# Nanobody substitutions against a trypsin-like serine protease from Vibrio parahaemolyticus

Target protease: MKLYAVENGTPVDWSQHDDTVRLDNSTNKSLYCTATLISGRYAITAGHCVNDGGLDIMTPSNSENLPLSAQWISPEYTDEYGRDAKDVGIVHIDSPVDYRHVQFLNIDEQSEGEPMVIRGFGGIIDSLNQADFTFSNYHWADHYTVYAEMVDDSHTTGGDSGAAWTINKDSNEEIIAIHNGKLTNPDTMERSAYGTTIQSVQDFITETIDGWHYPTLADTDADGQSNNHYPIPASRRRRGYRLG

Starting nanobody, numbered sequentially rather than by an antibody scheme: QVQLVESGGGSVQAGGSLRLSCAASGQTLSRYTVGWFRQAPGKEREGVAALSSISGSTYYADSVKGRFTVSLDNAKNTVYLQMNSLKPEDTALYYCAAEKNLIGKTLSAEFYKYWGQGTQVTVSA

Computed backbone of the complex, before any changes:
Amino acid sequence: MKLYAVENGTPVDWSQHDDTVRLDNSTNKSLYCTATLISGRYAITAGHCVNDGGLDIMTPSNSENLPLSAQWISPEYTDEYGRDAKDVGIVHIDSPVDYRHVQFLNIDEQSEGEPMVIRGFGGIIDSLNQADFTFSNYHWADHYTVYAEMVDDSHTTGGDSGAAWTINKDSNEEIIAIHNGKLTNPDTMERSAYGTTIQSVQDFITETIDGWHYPTLADTDADGQSNNHYPIPASRRRRGYRLG
Amino acid sequence: QVQLVESGGGSVQAGGSLRLSCAASGQTLSRYTVGWFRQAPGKEREGVAALSSISGSTYYADSVKGRFTVSLDNAKNTVYLQMNSLKPEDTALYYCAAEKNLIGKTLSAEFYKYWGQGTQVTVSA
Repeated sequence: MKLYAVENGTPVDWSQHDDTVRLDNSTNKSLYCTATLISGRYAITAGHCVNDGGLDIMTPSNSENLPLSAQWISPEYTDEYGRDAKDVGIVHIDSPVDYRHVQFLNIDEQSEGEPMVIRGFGGIIDSLNQADFTFSNYHWADHYTVYAEMVDDSHTTGGDSGAAWTINKDSNEEIIAIHNGKLTNPDTMERSAYGTTIQSVQDFITETIDGWHYPTLADTDADGQSNNHYPIPASRRRRGYRLG
Repeated sequence: QVQLVESGGGSVQAGGSLRLSCAASGQTLSRYTVGWFRQAPGKEREGVAALSSISGSTYYADSVKGRFTVSLDNAKNTVYLQMNSLKPEDTALYYCAAEKNLIGKTLSAEFYKYWGQGTQVTVSA
């Protein structure tokens, strides 16, 4: 596993981005990834962060580390030609994390130039760092791989694997892709980030989390709370909800 | 949807062996983790062994480690549980269960969506 981090990024207050968590190896502190809580017990990350089961701890903002209780990998993580493909994974913890910052899932197509943010633990393992980048394009053949360009001299490094590519839409942060890695053009030395779209793994996500925590929508609950955070108020946290 | 049917249960004296089979239909097990679970009367269901088709890894409860072996026959789409050196404490209704895309080390029943009907194993002293 390559180690990548958001280098030359801007430190942010991790407690204000408490849906972003670190995945750690309990015996090798140099191995870690970034993940995003999409419910109180599930987080989304890169497939290569879970493919060997070596990351076994979730480290949330302002709470104790939690053992991972289960891990799932995208059904098309390796394509029919043996190449890395839809590089997304999901992890589970037995104890719910109470977090207040929410990033919703976005399955829409993006346009070249769309401003985006990545937040990850690269460079300094206990420091959440942020960088701006812009959406470039979809891979011409597979349509689930997406590319982005860094806005300044920051770049992703080890530990940023699994981080969310986030847009701001209607005052909500929305995840459009999961960070997989970086590429350097050998002729120009231009650096690109690449990721896997949420749209391409939507069925994997909904099948894995039983569908009751499908966080594509902010919800104004009937309790009169108009600015909801995850976890959702009790009227919206129904057990047994399923996509069907 | 995958459908699972267990077979191979029966009665055996302590020290004996049995092999359970979990035949799957509807989908191949190539992307599944298959777990074996057991439930004795008056007890909670417990995980016994699991095999991930994705990673090839196997996992065992401490109470059966060294005595039980889980394996997969891809051509027959069937998972086996070889049970050796059986003890009266192994008496239970044994279930196989499957979960697509699961790769972690889990013997927790809550993560398995598809279940067989169970096969009885009885070990007499």

All structures and binding effects described here were computed from modelled interfaces, and none was measured.

## Around the target's Trp72 and Ile73

The first variant combined Ile54→Tyr in the nanobody's CDR2 with Leu102→Gly in CDR3. Ile54 had rested against the target's Ile73, and Leu102 against its Trp72. Judged against the parent sequence, the predicted hold on the target was far looser. The complex could not be modelled reliably. Glycine may have removed useful nonpolar cover from the tryptophan, or tyrosine may have been too bulky.

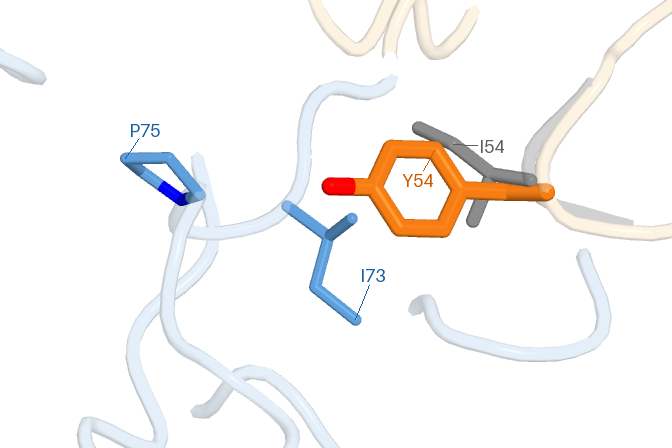
Ile54→Tyr near target Ile73 and Pro75, with the variant laid onto the parent's pose (old side chain gray, new one orange, target residues blue). The close-ups each come from a single predicted structure, whose polar contacts are dashed; the text follows the consensus of the predictions, so the two can differ.

Next came Lys100→Tyr with Asn101→Tyr. Lys100 had only grazed target Trp72, while Asn101 had formed a backbone-to-backbone hydrogen bond with the target's Ile73 and lain against its Pro75 and Phe204. The computed effect was a much weaker grip, with no dependable binding geometry. Adjacent aromatic rings might have crowded that backbone pairing.

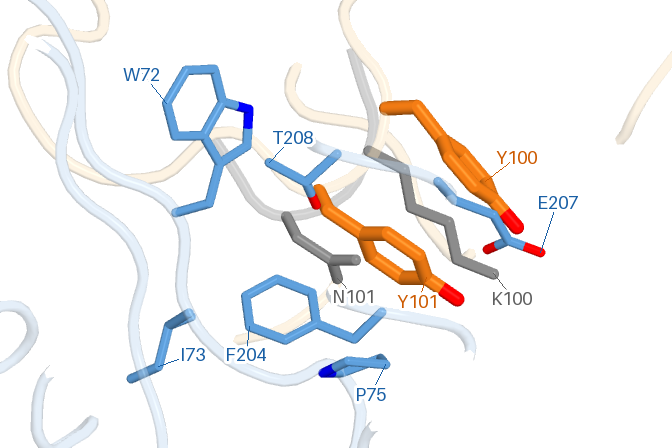
Lys100→Tyr and Asn101→Tyr, with target Trp72, Ile73, Pro75, Phe204, Glu207 and Thr208.

Glu99→Asp altered a nanobody residue that had hydrogen-bonded to target Trp72. This variant was expected to bind far more weakly than the parent sequence, and its placement was uncertain. Aspartate keeps the charge but is one carbon shorter, so it probably lacked the reach for that bond.

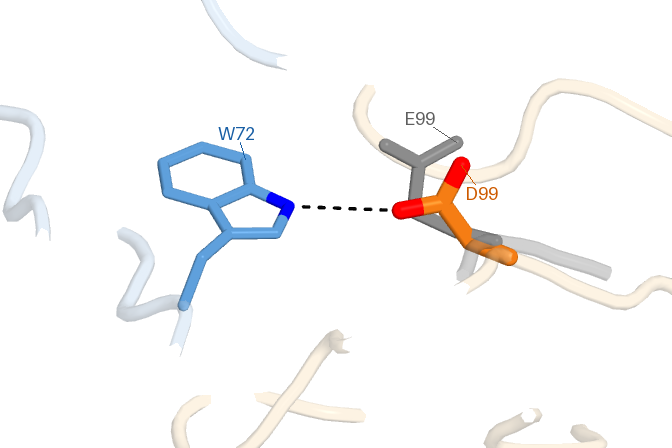
Glu99→Asp beside target Trp72.

## The surface by the target's Ser69 and Ala70

Phe111→Gly removed a nanobody ring that had sat against the target's Ser69, Ala70, Trp72 and His92. The substitution greatly enhanced predicted affinity, and this variant became the parent sequence.

Gly111 only skimmed target Ser69, Ala70 and Trp72, but its neighbours made new contacts. Nanobody Leu102 met target Ala70, Lys105 met target Asp56, and Ser108 hydrogen-bonded to the backbone of target Ser69, although Glu110 lost a salt bridge to target Arg41. The ring had perhaps propped the loop away from the surface, so that removing it let CDR3 settle. A residue can touch plenty of target and still be in the way.

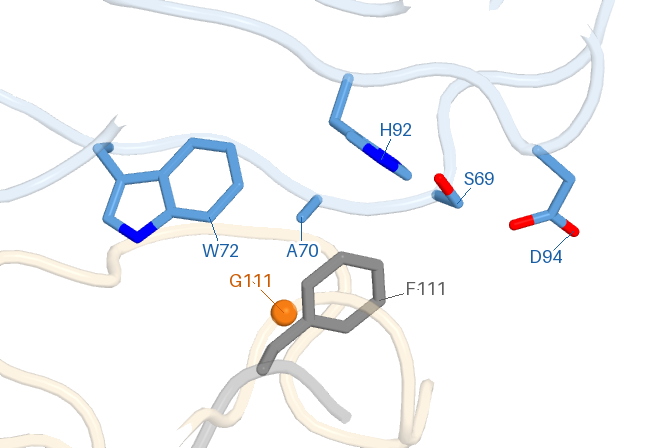
Phe111→Gly, with target Ser69, Ala70, Trp72, His92 and Asp94.

## The target's Pro75 and the Gln71–Ile73 strand

Arg31→His in CDR1 was paired with Lys100→Asn. Arg31 had hydrogen-bonded to the backbone of the target's Ser74 and Pro75 and leaned on the proline, while Lys100 had brushed its Trp72 and Glu207. With these substitutions, predicted affinity fell sharply. Asn100 kept the same faint contacts, but His31 scarcely reached target Pro75, and nanobody Lys105 left target Asp56. Losing arginine's long-reaching hydrogen bonds was a plausible cause, though it was not tested alone.

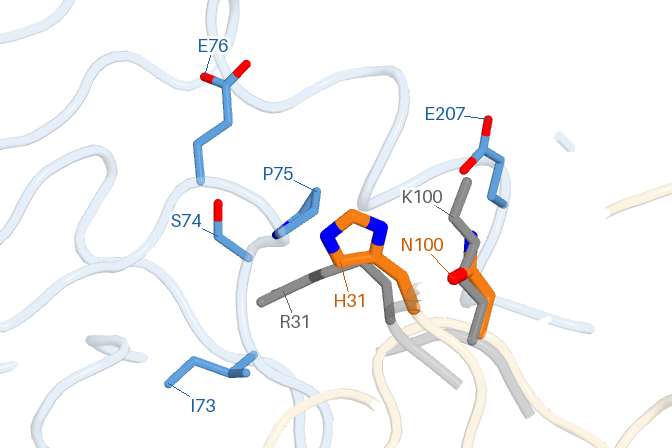
Arg31→His and Lys100→Asn, with target Ile73, Ser74, Pro75, Glu76 and Glu207.

Another variant joined Glu99→Arg to Gly104→Val. Glu99 had both touched and hydrogen-bonded to target Trp72, and Gly104 had paired its backbone with that of target Gln71. The pair's computed affinity trailed far behind that of the parent sequence, and no credible arrangement emerged. Arginine cannot accept a hydrogen bond from the tryptophan as glutamate can, and valine restricts the backbone, so either could have been responsible.

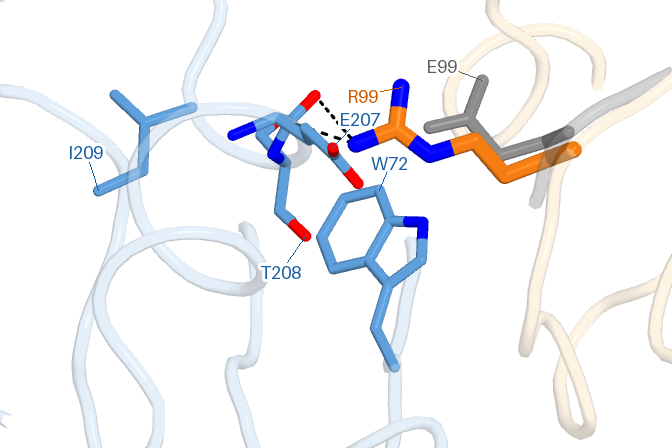
Glu99→Arg, with target Trp72, Glu207, Thr208 and Ile209.

Ile103→Leu was tried with Lys113→Asn. Ile103 had nestled among the target's Val50, Gln71, Trp72 and Ile73, with a backbone hydrogen bond to Gln71. Lys113 had bonded to the backbone of the target's Glu207 and Thr208 and touched its Asp210. Relative to the parent sequence, the modelled hold was much looser, leaving the contacts unresolved. Leucine branches differently and favours strands less than isoleucine, while asparagine lacks lysine's reach, and both may have mattered.

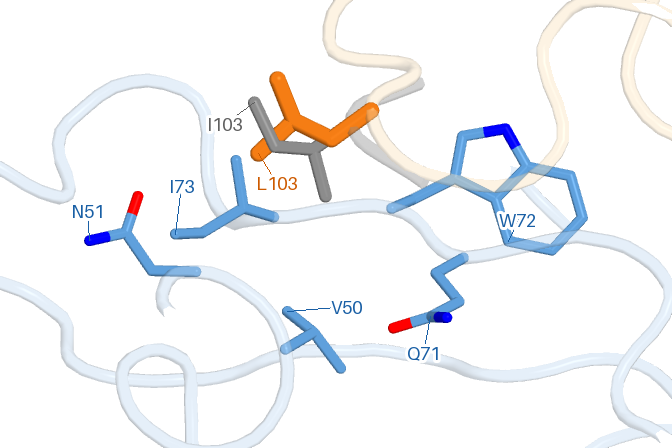
Ile103→Leu among target Val50, Asn51, Gln71, Trp72 and Ile73.

Arg31→Val with Ile103→Tyr changed both the nanobody's link to target Ser74 and Pro75 and its nonpolar contact beside target Val50. The predicted result was a far weaker grip.

Val31 made no lasting contact. Tyr103 kept the backbone bond to target Gln71 and added hydrogen bonds to target Asn51, but no longer lay against target Trp72. Elsewhere, nanobody Lys100 gained a salt bridge to target Glu207, Lys105 touched target Gln71, and Leu102 left target Ala70. The new contacts apparently could not make up for those lost.

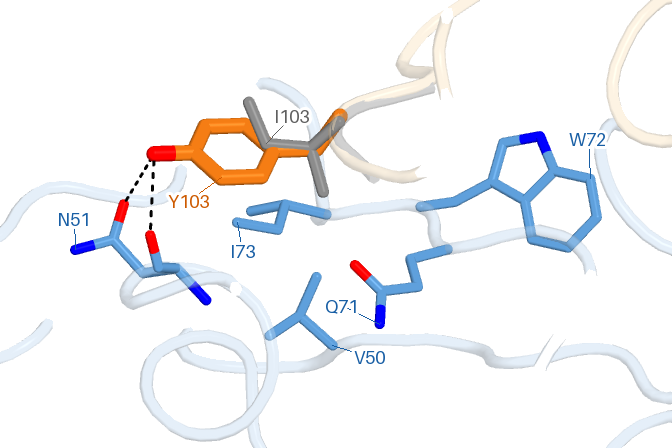
Ile103→Tyr, with target Val50, Asn51, Gln71, Trp72 and Ile73.

Arg31→Tyr and Ile103→Thr replaced the same nanobody residues, by target Pro75 and Val50 respectively. This variant was expected to show much weaker binding than the parent sequence, and could not be placed with confidence. Threonine branches like isoleucine but is smaller and polar, so it may have covered the patch poorly. Tyrosine may also have been unable to reproduce arginine's hydrogen bonds.

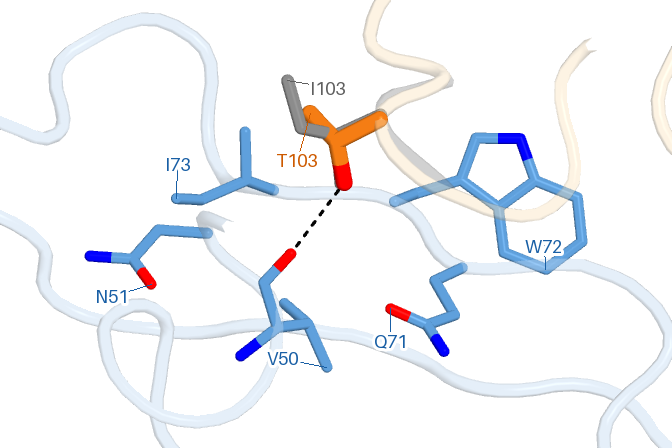
Ile103→Thr, with target Val50, Asn51, Gln71, Trp72 and Ile73.

## Facing the target's Ser69 and Asp94

Glu110→Asp was combined with Gly111→Ser. Glu110 had touched the target's Ser69 and Asp94, putting like charges close together, while Gly111 had skimmed its Ser69, Ala70 and Trp72. The substitutions greatly reduced predicted affinity, and the modelled complex was unreliable. Aspartate retained the negative charge, and serine may have added bulk where the loop needed room.

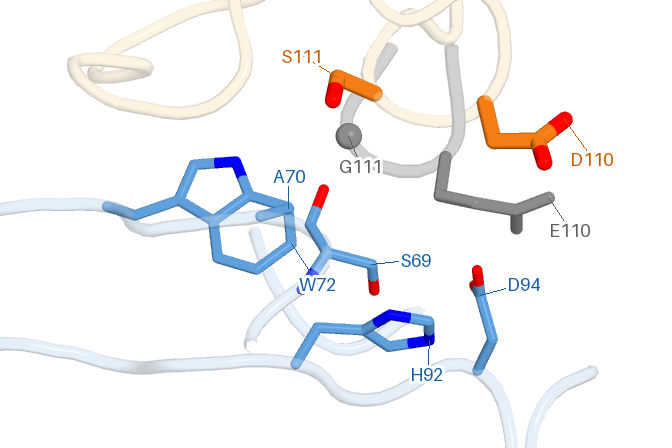
Glu110→Asp and Gly111→Ser, with target Ser69, Ala70, Trp72, His92 and Asp94.

Ser108→Asn was combined with Glu110→Ser. Ser108 had hydrogen-bonded to the backbone of target Ser69, and Glu110 had sat beside the similarly charged target Asp94. With this pair, predicted affinity rose greatly, and the variant became the parent sequence, carrying Gly111 forward as well.

Asn108 rested against target Ser69 without the earlier hydrogen bond, while Ser110 hydrogen-bonded to target Asp94. Trading repulsion for a neutral hydrogen-bond donor was an appealing explanation, but neither substitution was tested alone.

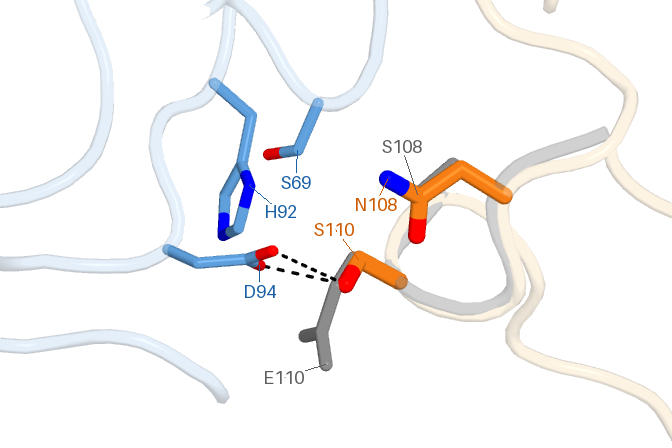
Ser108→Asn and Glu110→Ser, with target Ser69, His92 and Asp94.

## Along the target's Ser69–Ile73 strand

Gly104→Ile put a branched side chain where the nanobody's backbone had bonded to that of target Gln71. Its computed affinity fell far short of the parent sequence's, with no trustworthy binding geometry. Together with the earlier valine variant, this suggested that the position needed glycine's small size or backbone freedom.

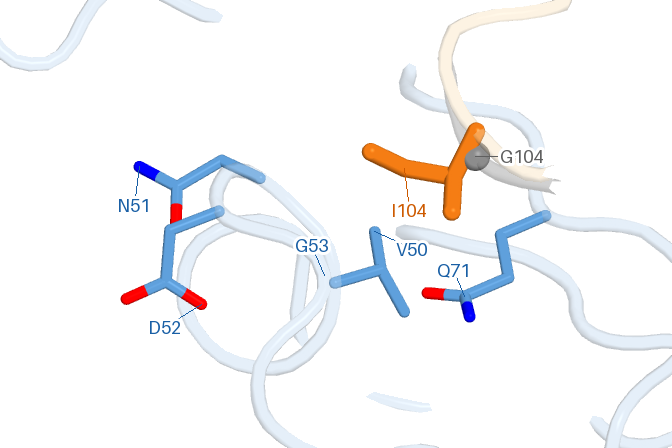
Gly104→Ile, with target Val50, Asn51, Asp52, Gly53 and Gln71.

Ile54→Leu and Gly111→Ala altered light contacts: Ile54 had grazed target Ile73, and Gly111 the target's Ser69, Ala70 and Trp72. Judged against the parent sequence, the predicted hold was looser.

Both new residues touched the target as faintly as before, so their own contacts did not explain the result. Nanobody Arg31 and Lys113 lost hydrogen bonds to the backbone of target Ser74 and Glu207, respectively. Meanwhile, Lys100 gained a salt bridge to target Glu207, and Asn108 bonded to the backbone of target Ser69. A small shift in seating may have been involved.

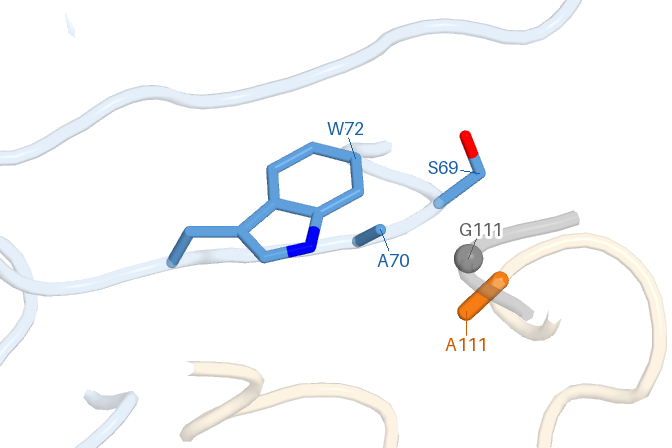
Gly111→Ala, with target Ser69, Ala70 and Trp72.

Asn101→Ser was paired with Ile103→Leu. These nanobody residues had bonded to the backbone of target Ile73 and Gln71, respectively, with Asn101 also against the target's Pro75 and Phe204, and Ile103 against its Val50 and Trp72. The computed effect was a much looser grip, and the contacts could not be established. Backbone bonds probably depend on side-chain fit to hold them in register, and either substitution could have disturbed it.

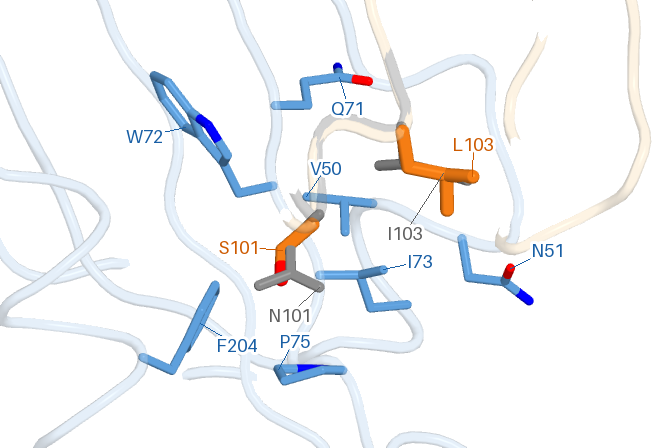
Asn101→Ser and Ile103→Leu, with target Val50, Asn51, Gln71, Trp72, Ile73, Pro75 and Phe204.

## What this target wants from a binder

The best design carried Ser108→Asn, Glu110→Ser and Phe111→Gly. It had a confidently modelled interface and was predicted to bind far better than the starting nanobody.

Final sequence: QVQLVESGGGSVQAGGSLRLSCAASGQTLSRYTVGWFRQAPGKEREGVAALSSISGSTYYADSVKGRFTVSLDNAKNTVYLQMNSLKPEDTALYYCAAEKNLIGKTLNASGYKYWGQGTQVTVSA

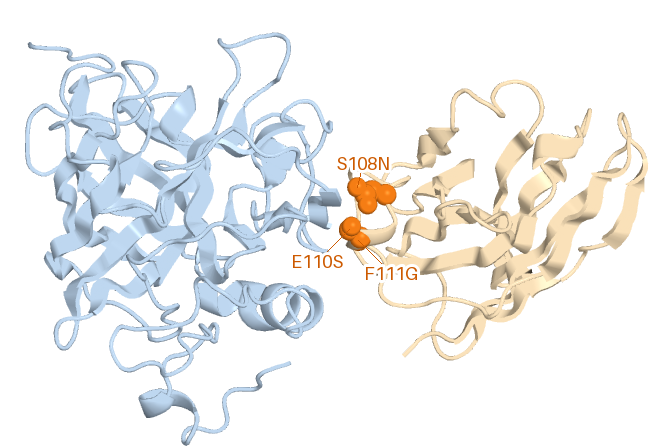
The final complex, with the target pale blue, the nanobody pale orange and the side chains that differ from the start as orange spheres.

The predictions favoured a CDR3 that paired its backbone with the target's Gln71 and Ile73 through Asn101, Ile103 and Gly104, with a branched nonpolar side chain at 103 and none at 104. Target Trp72 was best served by a full-length glutamate at 99 and a nonpolar leucine at 102. On the flanks, the nanobody's long, basic Arg31 and Lys113 reached target backbone, and Lys105 lay by target Asp56. Glycine was favoured at 111, as was the neutral polar pair Asn108 and Ser110 facing the target's Ser69 and Asp94.

The predictions argued against bulk at nanobody positions 104 and 111, shortening Glu99 and, more tentatively, an acid opposite target Asp94. Every variant replacing Arg31, Asn101 or Ile103 also fared much worse, but those positions were only changed in pairs, so their individual preferences remained inferences.